# Fitting a nanobody to a helical site on a DUF2624 protein

How can flexible loops grip a surface that is part oily and part polar? The target is a DUF2624 family protein from Oceanobacillus, and its largely helical site mixes leucines, isoleucines and tyrosines with glutamines and a lysine. A binder has to cover the hydrocarbon without burying polar groups away from hydrogen-bond partners.

Target sequence: MSVILKEIIKNKMKQLRKEELLYYSNQYGITLTETEAKHILKYIHENDFDIFSLQEIDKLHKKIAEITNHATANKAKNLFLQIITAYGLENYFQ

Starting nanobody (VHH): QVQLVESGGGLVQPGGSLRLSCAASGFTFGPLETNWYRQVPGQGLEWVTSIASLDTTRYADSVKGRFTVSRDNPKSTVSLQMNSLKPEDTGVYYCMAYFLILPELEHWGQGTQVTVSS

Predicted structure:
Amino acid sequence: MSVILKEIIKNKMKQLRKEELLYYSNQYGITLTETEAKHILKYIHENDFDIFSLQEIDKLHKKIAEITNHATANKAKNLFLQIITAYGLENYFQ
Amino acid sequence: QVQLVESGGGLVQPGGSLRLSCAASGFTFGPLETNWYRQVPGQGLEWVTSIASLDTTRYADSVKGRFTVSRDNPKSTVSLQMNSLKPEDTGVYYCMAYFLILPELEHWGQGTQVTVSS
């Protein structure tokens, strides 16, 4: 079951569009401009990003802070951690 | 993993009130999209109400004006206040939650019985 969850999350990240990112972020109280969302997605999609790599997640956090601000980046990180805990995915990180 | 636990069900007379609670067991009940469903005797599962992560609420027509859903994020609970109860509200009430970005990954509670009878 956990392998299926990992693949669902990976596929969601691969297929995430700008309009979806804006919609989901707004629903979670995270405000992004269209330009910010575009830049975040470009980063995520460029290098076959591995959301289960601790190193790549740390880089993503820093990149979001550069594109937006530290408060926004922290909100995104906190949401991500809540999702990981809720689905028991801590063991998949390297 | 999230485990949802419903409570607050019971026997009540028509016109009475009950308050149901749904709690995330074992950790903070985060910004989940939360729904109440009910299984009415002799019928299928019926959606009752939802509360989104930004506190937007929606209600089935059959319960509008009588039921109120609310969330207490510090306690990781969602509550359903049921007023002006009718015999047709009798059923097992289930809490279901998911993160909006992962709607395929639903979490269900085990249910709590509500009986409205004279």
């Amino acid at each position: 079951m956990s392998v299926i969850l990992k693949e669902i999350i990976k596929n969601k990240m691969k297929q995430l569009r700008k309009e979806e990112l804006l919609y989901y972020s707004n629903q979670y109280g995270i405000t992004l401009t269209e330009t910010e969302a575009k830049h975040i997605l470009k980063y995520i999609h460029e290098n076959d990003f591995d959301i289960f790599s601790l190193q790549e997640i740390d880089k993503l956090h820093k990149k979001i802070a550069e594109i937006t601000n530290h408060a926004t980046a922290n909100k995104a990180k906190n949401l991500f951690l809540q999702i990981i805990t809720a689905y028991g995915l801590e063991n998949y990180f390297q | 993993q999230v485990q949802l636990v419903e409570s607050g069900g019971g026997l009540v007379q028509p016109g009475g009130s009950l308050r149901l609670s749904c709690a995330a067991s074992g950790f903070t009940f985060g910004p989940l999209e939360t729904n109440w469903y009910r299984q009415v005797p002799g019928q299928g599962l019926e959606w009752v109400t939802s509360i989104a992560s930004l506190d937007t609420t929606r209600y089935a027509d059959s319960v509008k004006g009588r039921f109120t859903v609310s969330r207490d994020n510090p306690k990781s609970t969602v509550s359903l206040q049921m007023n002006s109860l009718k015999p047709e509200d009798t059923g097992v009430y289930y809490c279901m939650a998911y993160f909006l970005i992962l709607p395929e990954l639903e979490h269900w509670g085990q249910g709590t019985q509500v009986t409205v009878s004279s």

All structures and outcomes here are computed predictions, not measurements. Residues are numbered sequentially along each chain, not by an antibody scheme. Every mutation is in the binder, whose three binding loops are CDR1, CDR2 and CDR3. The starting nanobody has no reliable pose on the target and serves as the best design so far until a mutant beats it.

## 1. Y98→F and L102→T

Problem: Are Y98→F and L102→T, both in CDR3, estimated to strengthen, weaken or preserve binding?

Solution: They weaken it, by this estimate, and are discarded. One removes a ring hydroxyl, and the other replaces an oily side chain with a smaller, polar one. Neither design has a dependable pose, so contacts cannot explain the difference.

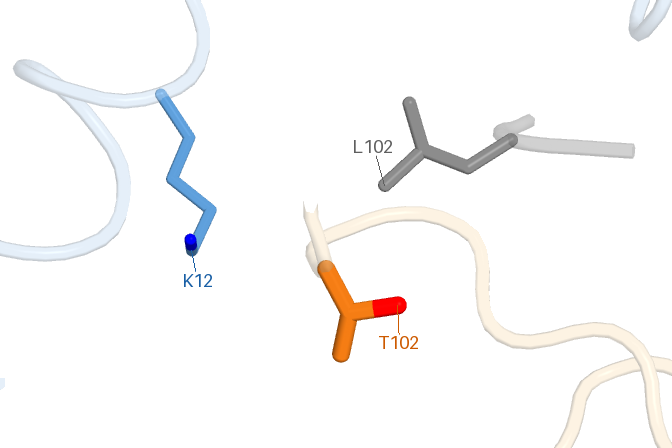
L102→T near target K12, with the old binder laid onto the new pose, the old side chain gray, the new one orange and the target blue. The close-ups each come from a single predicted structure, whose polar contacts are dashed; a bond that most other predictions lack is treated as absent in the text.

## 2. P31→I and I101→P

Problem: Does P31→I in CDR1, with I101→P in CDR3, improve predicted binding?

Solution: Yes, an improvement is predicted, and this mutant becomes the best design so far. A defined pose appears. Binder I31 packs against target L79, Q82 and I83, and its backbone hydrogen-bonds to target Y28. Binder P101 rests against target Y24 and Y28.

Isoleucine offers a branched hydrocarbon and the backbone NH that proline lacks. At 101, proline may stiffen the loop while presenting its ring to the tyrosines. Either mutation, or both, could account for the gain.

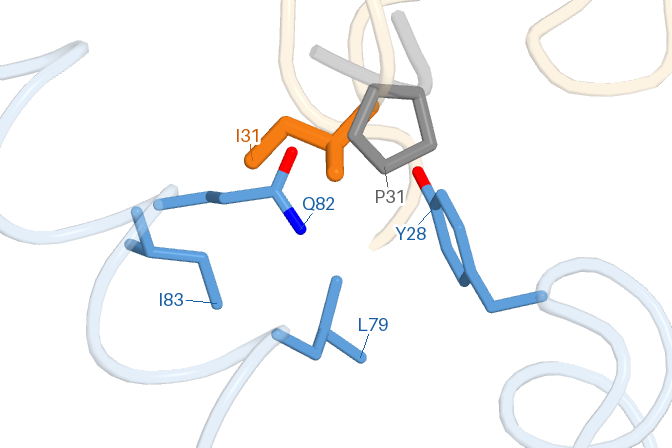
P31→I with target Y28, L79, Q82 and I83.

## 3. Y98→F and P101→I

Problem: With Y98→F and P101→I in CDR3, is the mutant predicted to bind more or less avidly than the best design so far?

Solution: Less avidly, in the model, so neither mutation stays. Binder P101 lay against target Y24 and Y28, whereas binder Y98 only grazed target Y87. Now the pose is uncertain even with I31 present. Losing the proline is a plausible cause, though Y98→F may contribute.

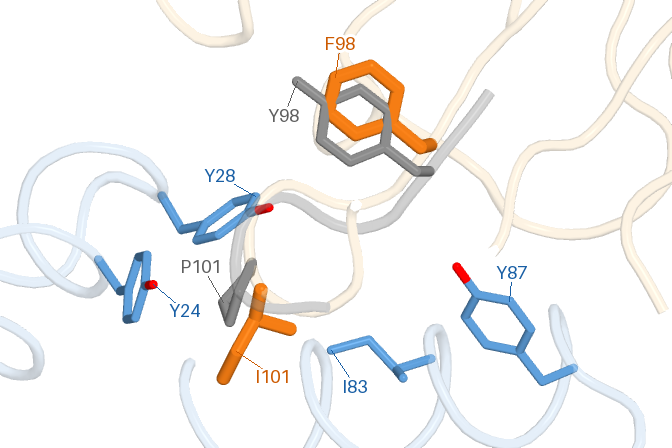
P101→I and Y98→F with target Y24, Y28, I83 and Y87.

## 4. I31→M and S53→R

Problem: Given I31→M in CDR1 and S53→R in CDR2, would the modelled binder hold on more firmly?

Solution: No, less firmly by prediction, and both are dropped. Binder M31 keeps the backbone bond to target Y28 and packs against Y28 and Q82, but gives up isoleucine's contacts with L79 and I83. Binder R53 touches target Y28, as serine did, and adds a hydrogen bond to the backbone of Q27.

Elsewhere, binder F99 gains contact with target A86 but loses its backbone bond to Y87, and the backbone of binder P101 bonds to target K12. Binder F27 and L102 lose their packing against target T85 and K12, respectively. The new contacts apparently do not repay those lost.

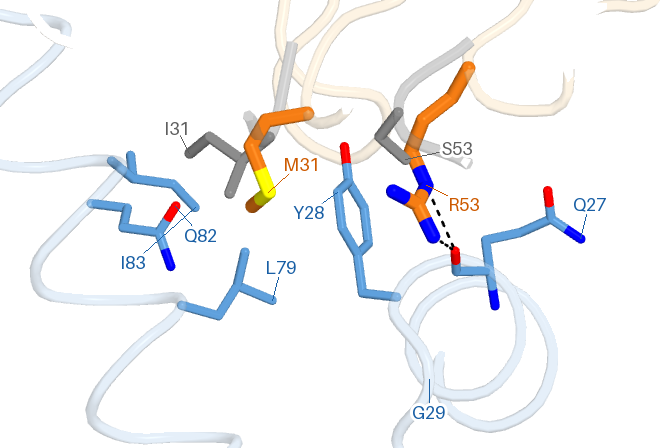
I31→M and S53→R with target Q27, Y28, L79, Q82 and I83.

## 5. F27→N and L100→H

Problem: Could F27→N in CDR1 and L100→H in CDR3 weaken the predicted interaction?

Solution: Yes, weakening is predicted, and the mutant is set aside. Binder F27 covered target T85 and A86. Binder L100 lay against target Y24, Q27 and Y28, with a backbone bond to Y28. Both replacements are more polar, and no clear pose remains, perhaps because two hydrophobic contacts are disturbed at once.

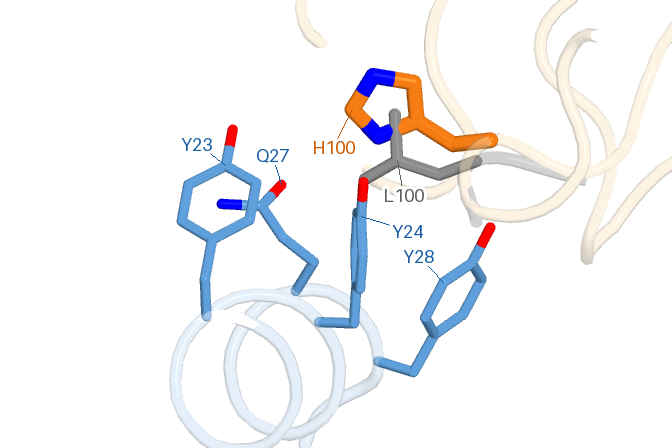
L100→H with target Y23, Y24, Q27 and Y28.

## 6. P101→R and L105→F

Problem: Tighter or looser predicted binding after P101→R and L105→F in CDR3?

Solution: Much looser, as computed, so neither is kept. Binder P101 met target Y24 and Y28, while binder L105 nestled among target L5, I8 and Y87, its backbone bonding to Y87. The mutant cannot be placed reliably. Arginine may relax the loop, and phenylalanine may fit poorly where leucine sat.

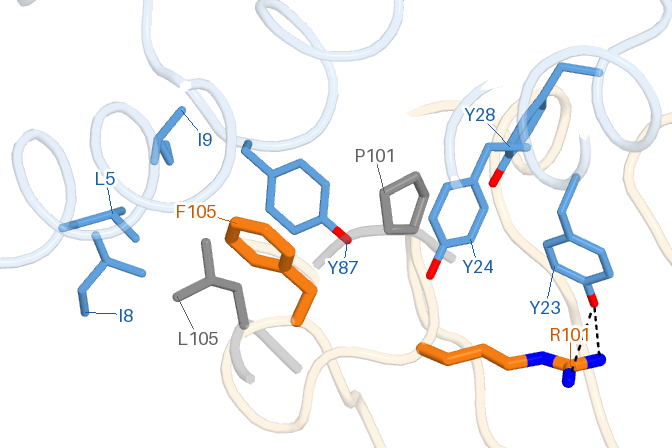
L105→F and P101→R with target L5, I8, I9, Y24, Y28 and Y87.

## 7. Y98→P and L105→G

Problem: Should Y98→P and L105→G in CDR3 be expected to strengthen, weaken or preserve binding?

Solution: They weaken it greatly, by this estimate, and are discarded. The pose is no longer defined. Glycine has no side chain to replace leucine against target L5, I8 and Y87. Binder Y98 made little contact, but proline there could distort the base of the loop.

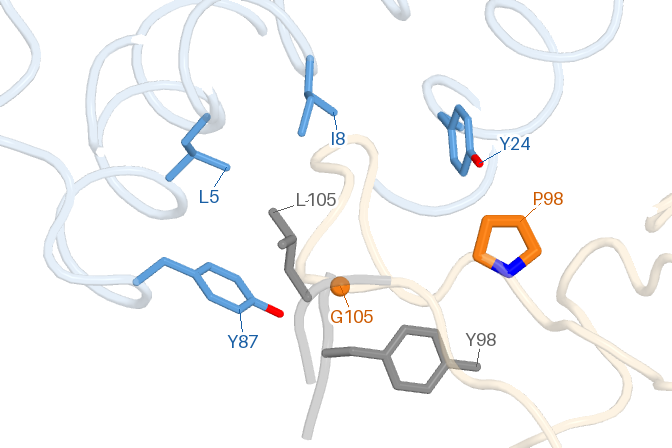
L105→G and Y98→P with target L5, I8, Y24 and Y87.

## 8. F99→Y and P103→I

Problem: Does the CDR3 mutant with F99→Y and P103→I represent an improvement in predicted binding?

Solution: No, a large regression is predicted, and the best design so far stands. Binder F99 sat among target Y28, I83 and Y87, with a backbone bond to Y87, while binder P103 only brushed target K12. No trustworthy pose survives. Tyrosine's hydroxyl may be costly to bury, and removing the proline may change the loop's shape.

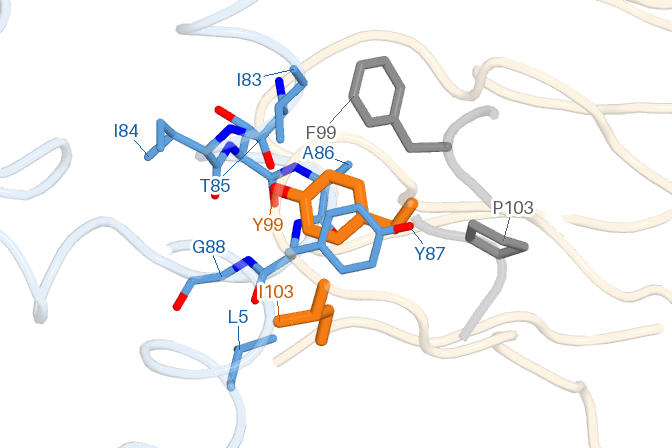
F99→Y and P103→I, laid onto the earlier design's pose, with target L5, I83, A86 and Y87.

## 9. F99→R and L100→I

Problem: Is a mutant carrying F99→R and L100→I in CDR3 expected to bind more or less avidly?

Solution: Far less avidly, by prediction, so both are dropped. The binder loses its settled placement. Arginine brings a charge to where phenylalanine met target Y28, I83 and Y87, a likely mismatch. Isoleucine branches closer to the backbone than leucine and may also upset packing against target Y24, Q27 and Y28.

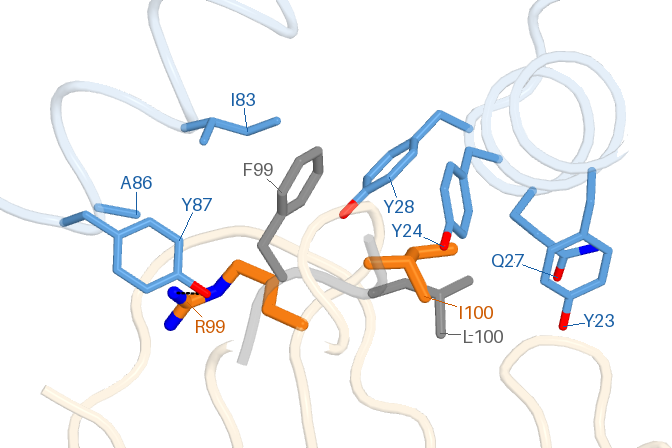
L100→I and F99→R with target Y24, Q27, Y28, I83 and Y87.

## 10. Y98→R and F99→Q

Problem: With Y98→R and F99→Q in CDR3, would the modelled binder grip more firmly?

Solution: No, far less firmly in the model, and neither is retained. Two neighbouring rings become flexible polar side chains, and the pose turns uncertain. Since binder Y98 scarcely reached target Y87, the likelier direct loss is binder F99's packing against target Y28, I83 and Y87.

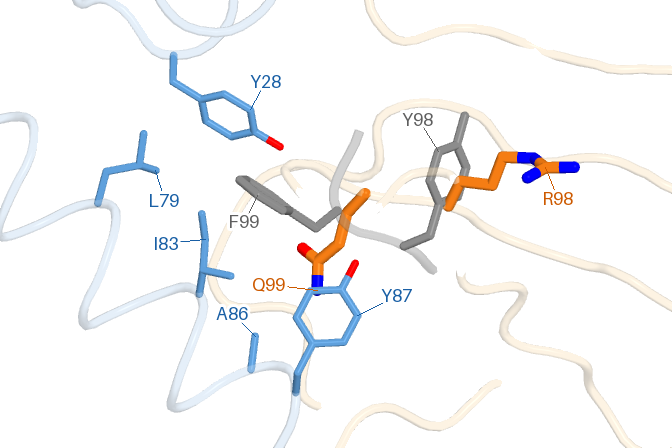
F99→Q and Y98→R with target Y28, L79, I83, A86 and Y87.

## 11. S53→I and Y98→I

Problem: Could S53→I in CDR2 and Y98→I in CDR3 weaken the computed interaction?

Solution: Yes, severe weakening is predicted, and the mutant is discarded. Binder S53 touched target Y28 and binder Y98 only skimmed target Y87, so the contacts do little to explain why no reliable pose remains. Y98 might support the binder's own loop structure.

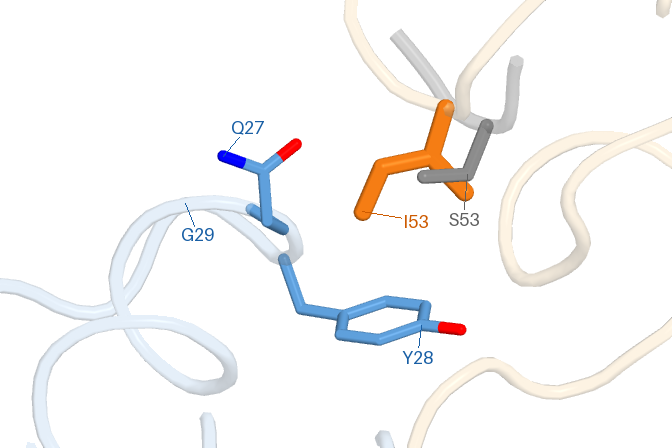
S53→I with target Q27, Y28 and G29.

## 12. E33→L and P101→S

Problem: Tighter or looser modelled binding after E33→L in CDR1 and P101→S in CDR3?

Solution: Far looser, by prediction, so neither carries forward. The mutant has no clear placement. Binder E33 hardly met target Y28, whereas binder P101 packed against both Y24 and Y28. Serine lacks proline's ring and rigidity, which may explain the loss, although removing the charge at 33 could also matter.

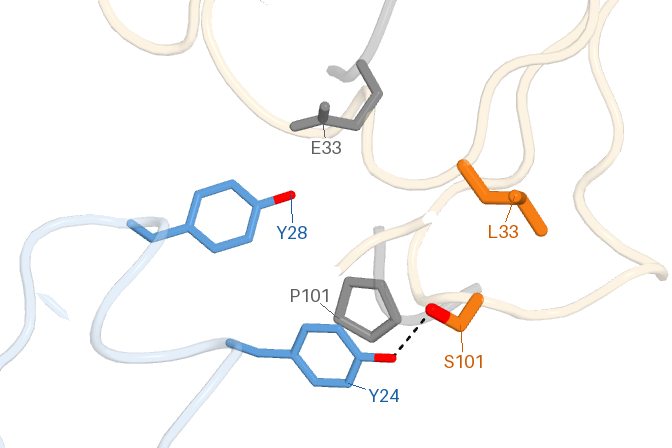
P101→S and E33→L with target Y24 and Y28.

## 13. Y98→E and F99→Y

Problem: What is the best estimate for Y98→E and F99→Y in CDR3: stronger, weaker or unchanged binding?

Solution: Much weaker, by this estimate, and both are dropped. As in mutant 8, tyrosine at 99 comes with an undefined pose, suggesting that a hydroxyl is unwelcome among target Y28, I83 and Y87. The new negative charge at 98 prevents a firm conclusion.

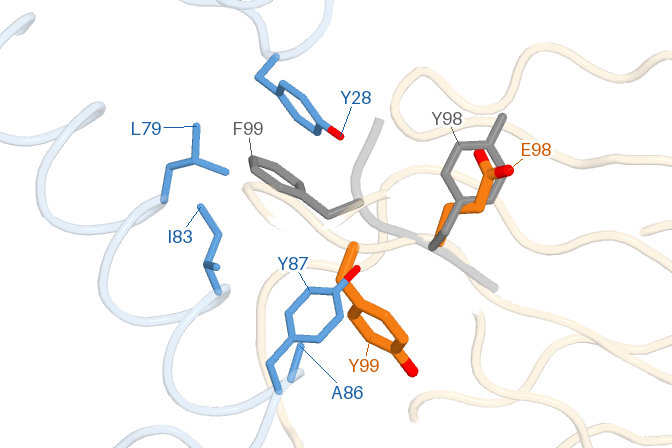
F99→Y and Y98→E, laid onto the earlier design's pose, with target Y28, L79, I83 and Y87.

## 14. G30→S and L100→P

Problem: Does G30→S in CDR1, with L100→P in CDR3, improve predicted binding?

Solution: Yes, an improvement is predicted, making this the best design so far. Binder G30 only grazed target Q82, and S30 now hydrogen-bonds to it. Binder P100 merely brushes target Y24 and Y28, giving up leucine's packing and backbone bond. Binder V2's contact with target A86 also goes, as does the salt bridge between binder E104 and target K12.

Contacts alone therefore explain the gain poorly. The new hydrogen bond may outweigh the losses, or consecutive prolines at 100 and 101 may hold CDR3 in a useful shape.

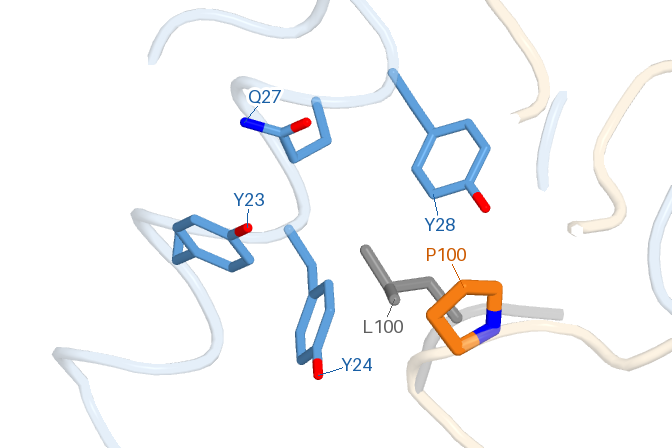
L100→P with target Y23, Y24, Q27 and Y28.

## 15. E33→D and S53→F

Problem: With E33→D in CDR1 and S53→F in CDR2, is the mutant predicted to bind more or less avidly?

Solution: More avidly, in the model, and it becomes the best design so far. Binder S53 had only slight contact with target Y28, but F53 packs against both Q27 and Y28. Binder P101 also regains its packing against target Y28. Neither glutamate nor aspartate at 33 steadily touches the target, so the ring's broad surface is the likelier contributor, though it is not tested alone.

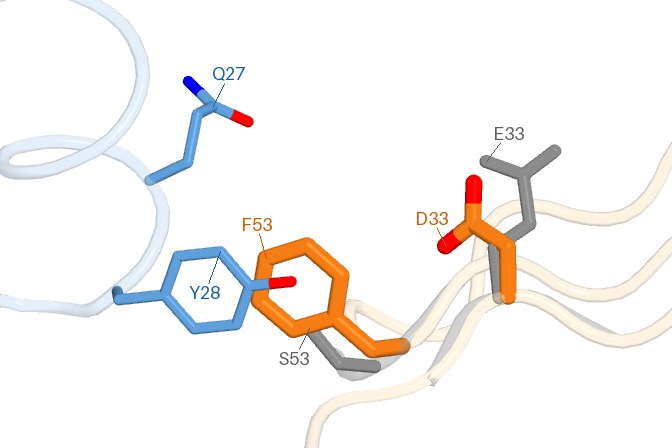
S53→F and E33→D with target Q27 and Y28.

## 16. S30→N and F99→L

Problem: Given S30→N in CDR1 and F99→L in CDR3, would the modelled binder hold on more firmly?

Solution: No, far less firmly by prediction, so neither is kept. Binder N30 preserves the hydrogen bond to target Q82. Binder L99 still meets target I83 and Y87 and keeps the backbone bond to Y87, but loses phenylalanine's packing against Y28 and L79. This suggests that position 99 needs the ring's reach as well as its oiliness.

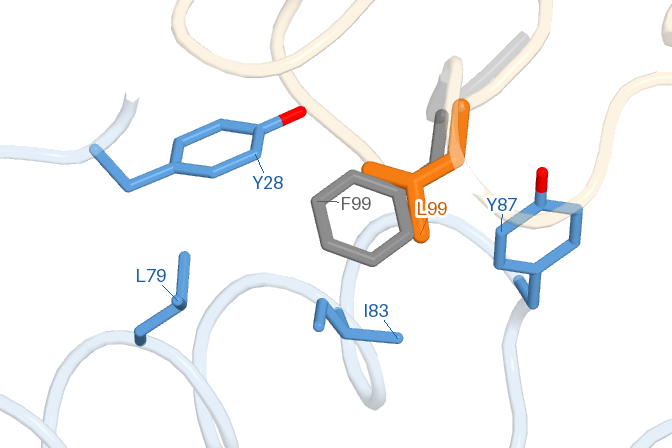
F99→L with target Y28, L79, I83 and Y87.

## 17. F99→E and P100→L

Problem: Could F99→E and P100→L in CDR3 weaken the predicted interaction?

Solution: Yes, a large weakening is predicted, and the mutant is discarded. No dependable pose remains. Leucine at 100 was compatible with a defined pose earlier, so suspicion falls mainly on placing glutamate's charge among target Y28, L79, I83 and Y87.

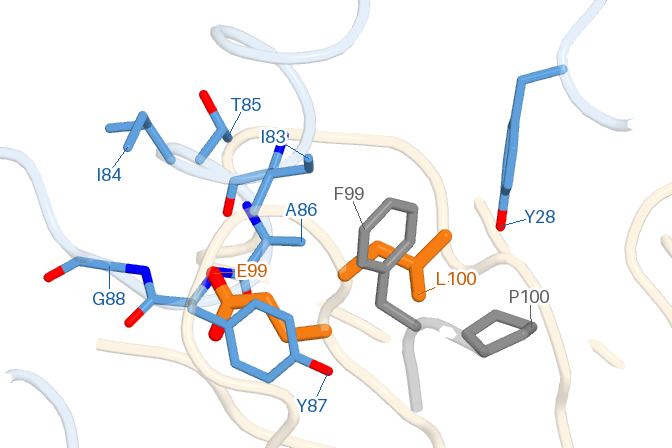
F99→E and P100→L, laid onto the earlier design's pose, with target Y28, I83, A86 and Y87.

## What this target wants from a binder

The overall best is mutant 15, which carries G30→S, P31→I, E33→D, S53→F, L100→P and I101→P. Its predicted binding is far better than the starting nanobody's, and its interface is modelled with moderate confidence.

Final sequence: QVQLVESGGGLVQPGGSLRLSCAASGFTFSILDTNWYRQVPGQGLEWVTSIAFLDTTRYADSVKGRFTVSRDNPKSTVSLQMNSLKPEDTGVYYCMAYFPPLPELEHWGQGTQVTVSS

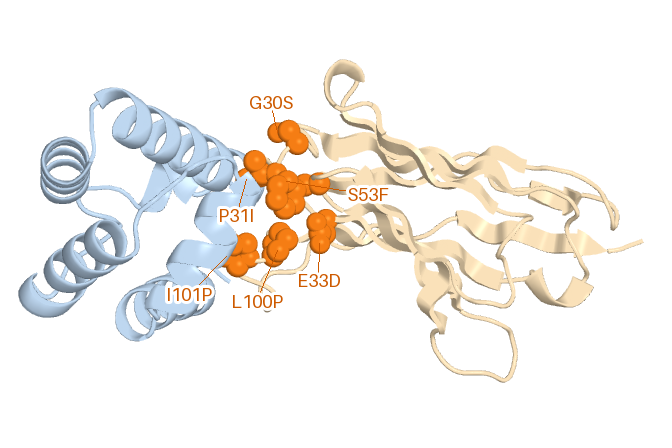
The whole final complex, with the target pale blue, the binder pale orange and side chains that differ from the start as orange spheres.

The predictions favor a hydrophobic centre: binder F99 spanning target Y28, L79, I83 and Y87, with branched I31 sharing much of that patch and L105 covering target L5, I8, I9 and Y87. Around it they favor rings, with binder P101 against target Y24 and Y28, F53 against target Q27 and Y28, and F27 against target T85 and A86. Binder V2 adds packing against target A86 and Y87, and binder L102 against target K12.

The favored polar contacts are hydrogen bonds. Binder S30 bonds to target Q82, binder H107 to the backbone of target A86, and the binder's backbone at 31, 99 and 105 to the target's tyrosines.

The predictions disfavor charged, polar or smaller side chains at 99, replacing proline at 101, and either enlarging or removing the side chain at 105. Every mutant that replaces binder Y98 also fares worse, despite its marginal contact. Because the mutations come in pairs, each single-position preference remains an inference, best supported at 99 and 101, where several replacements agree with the contacts.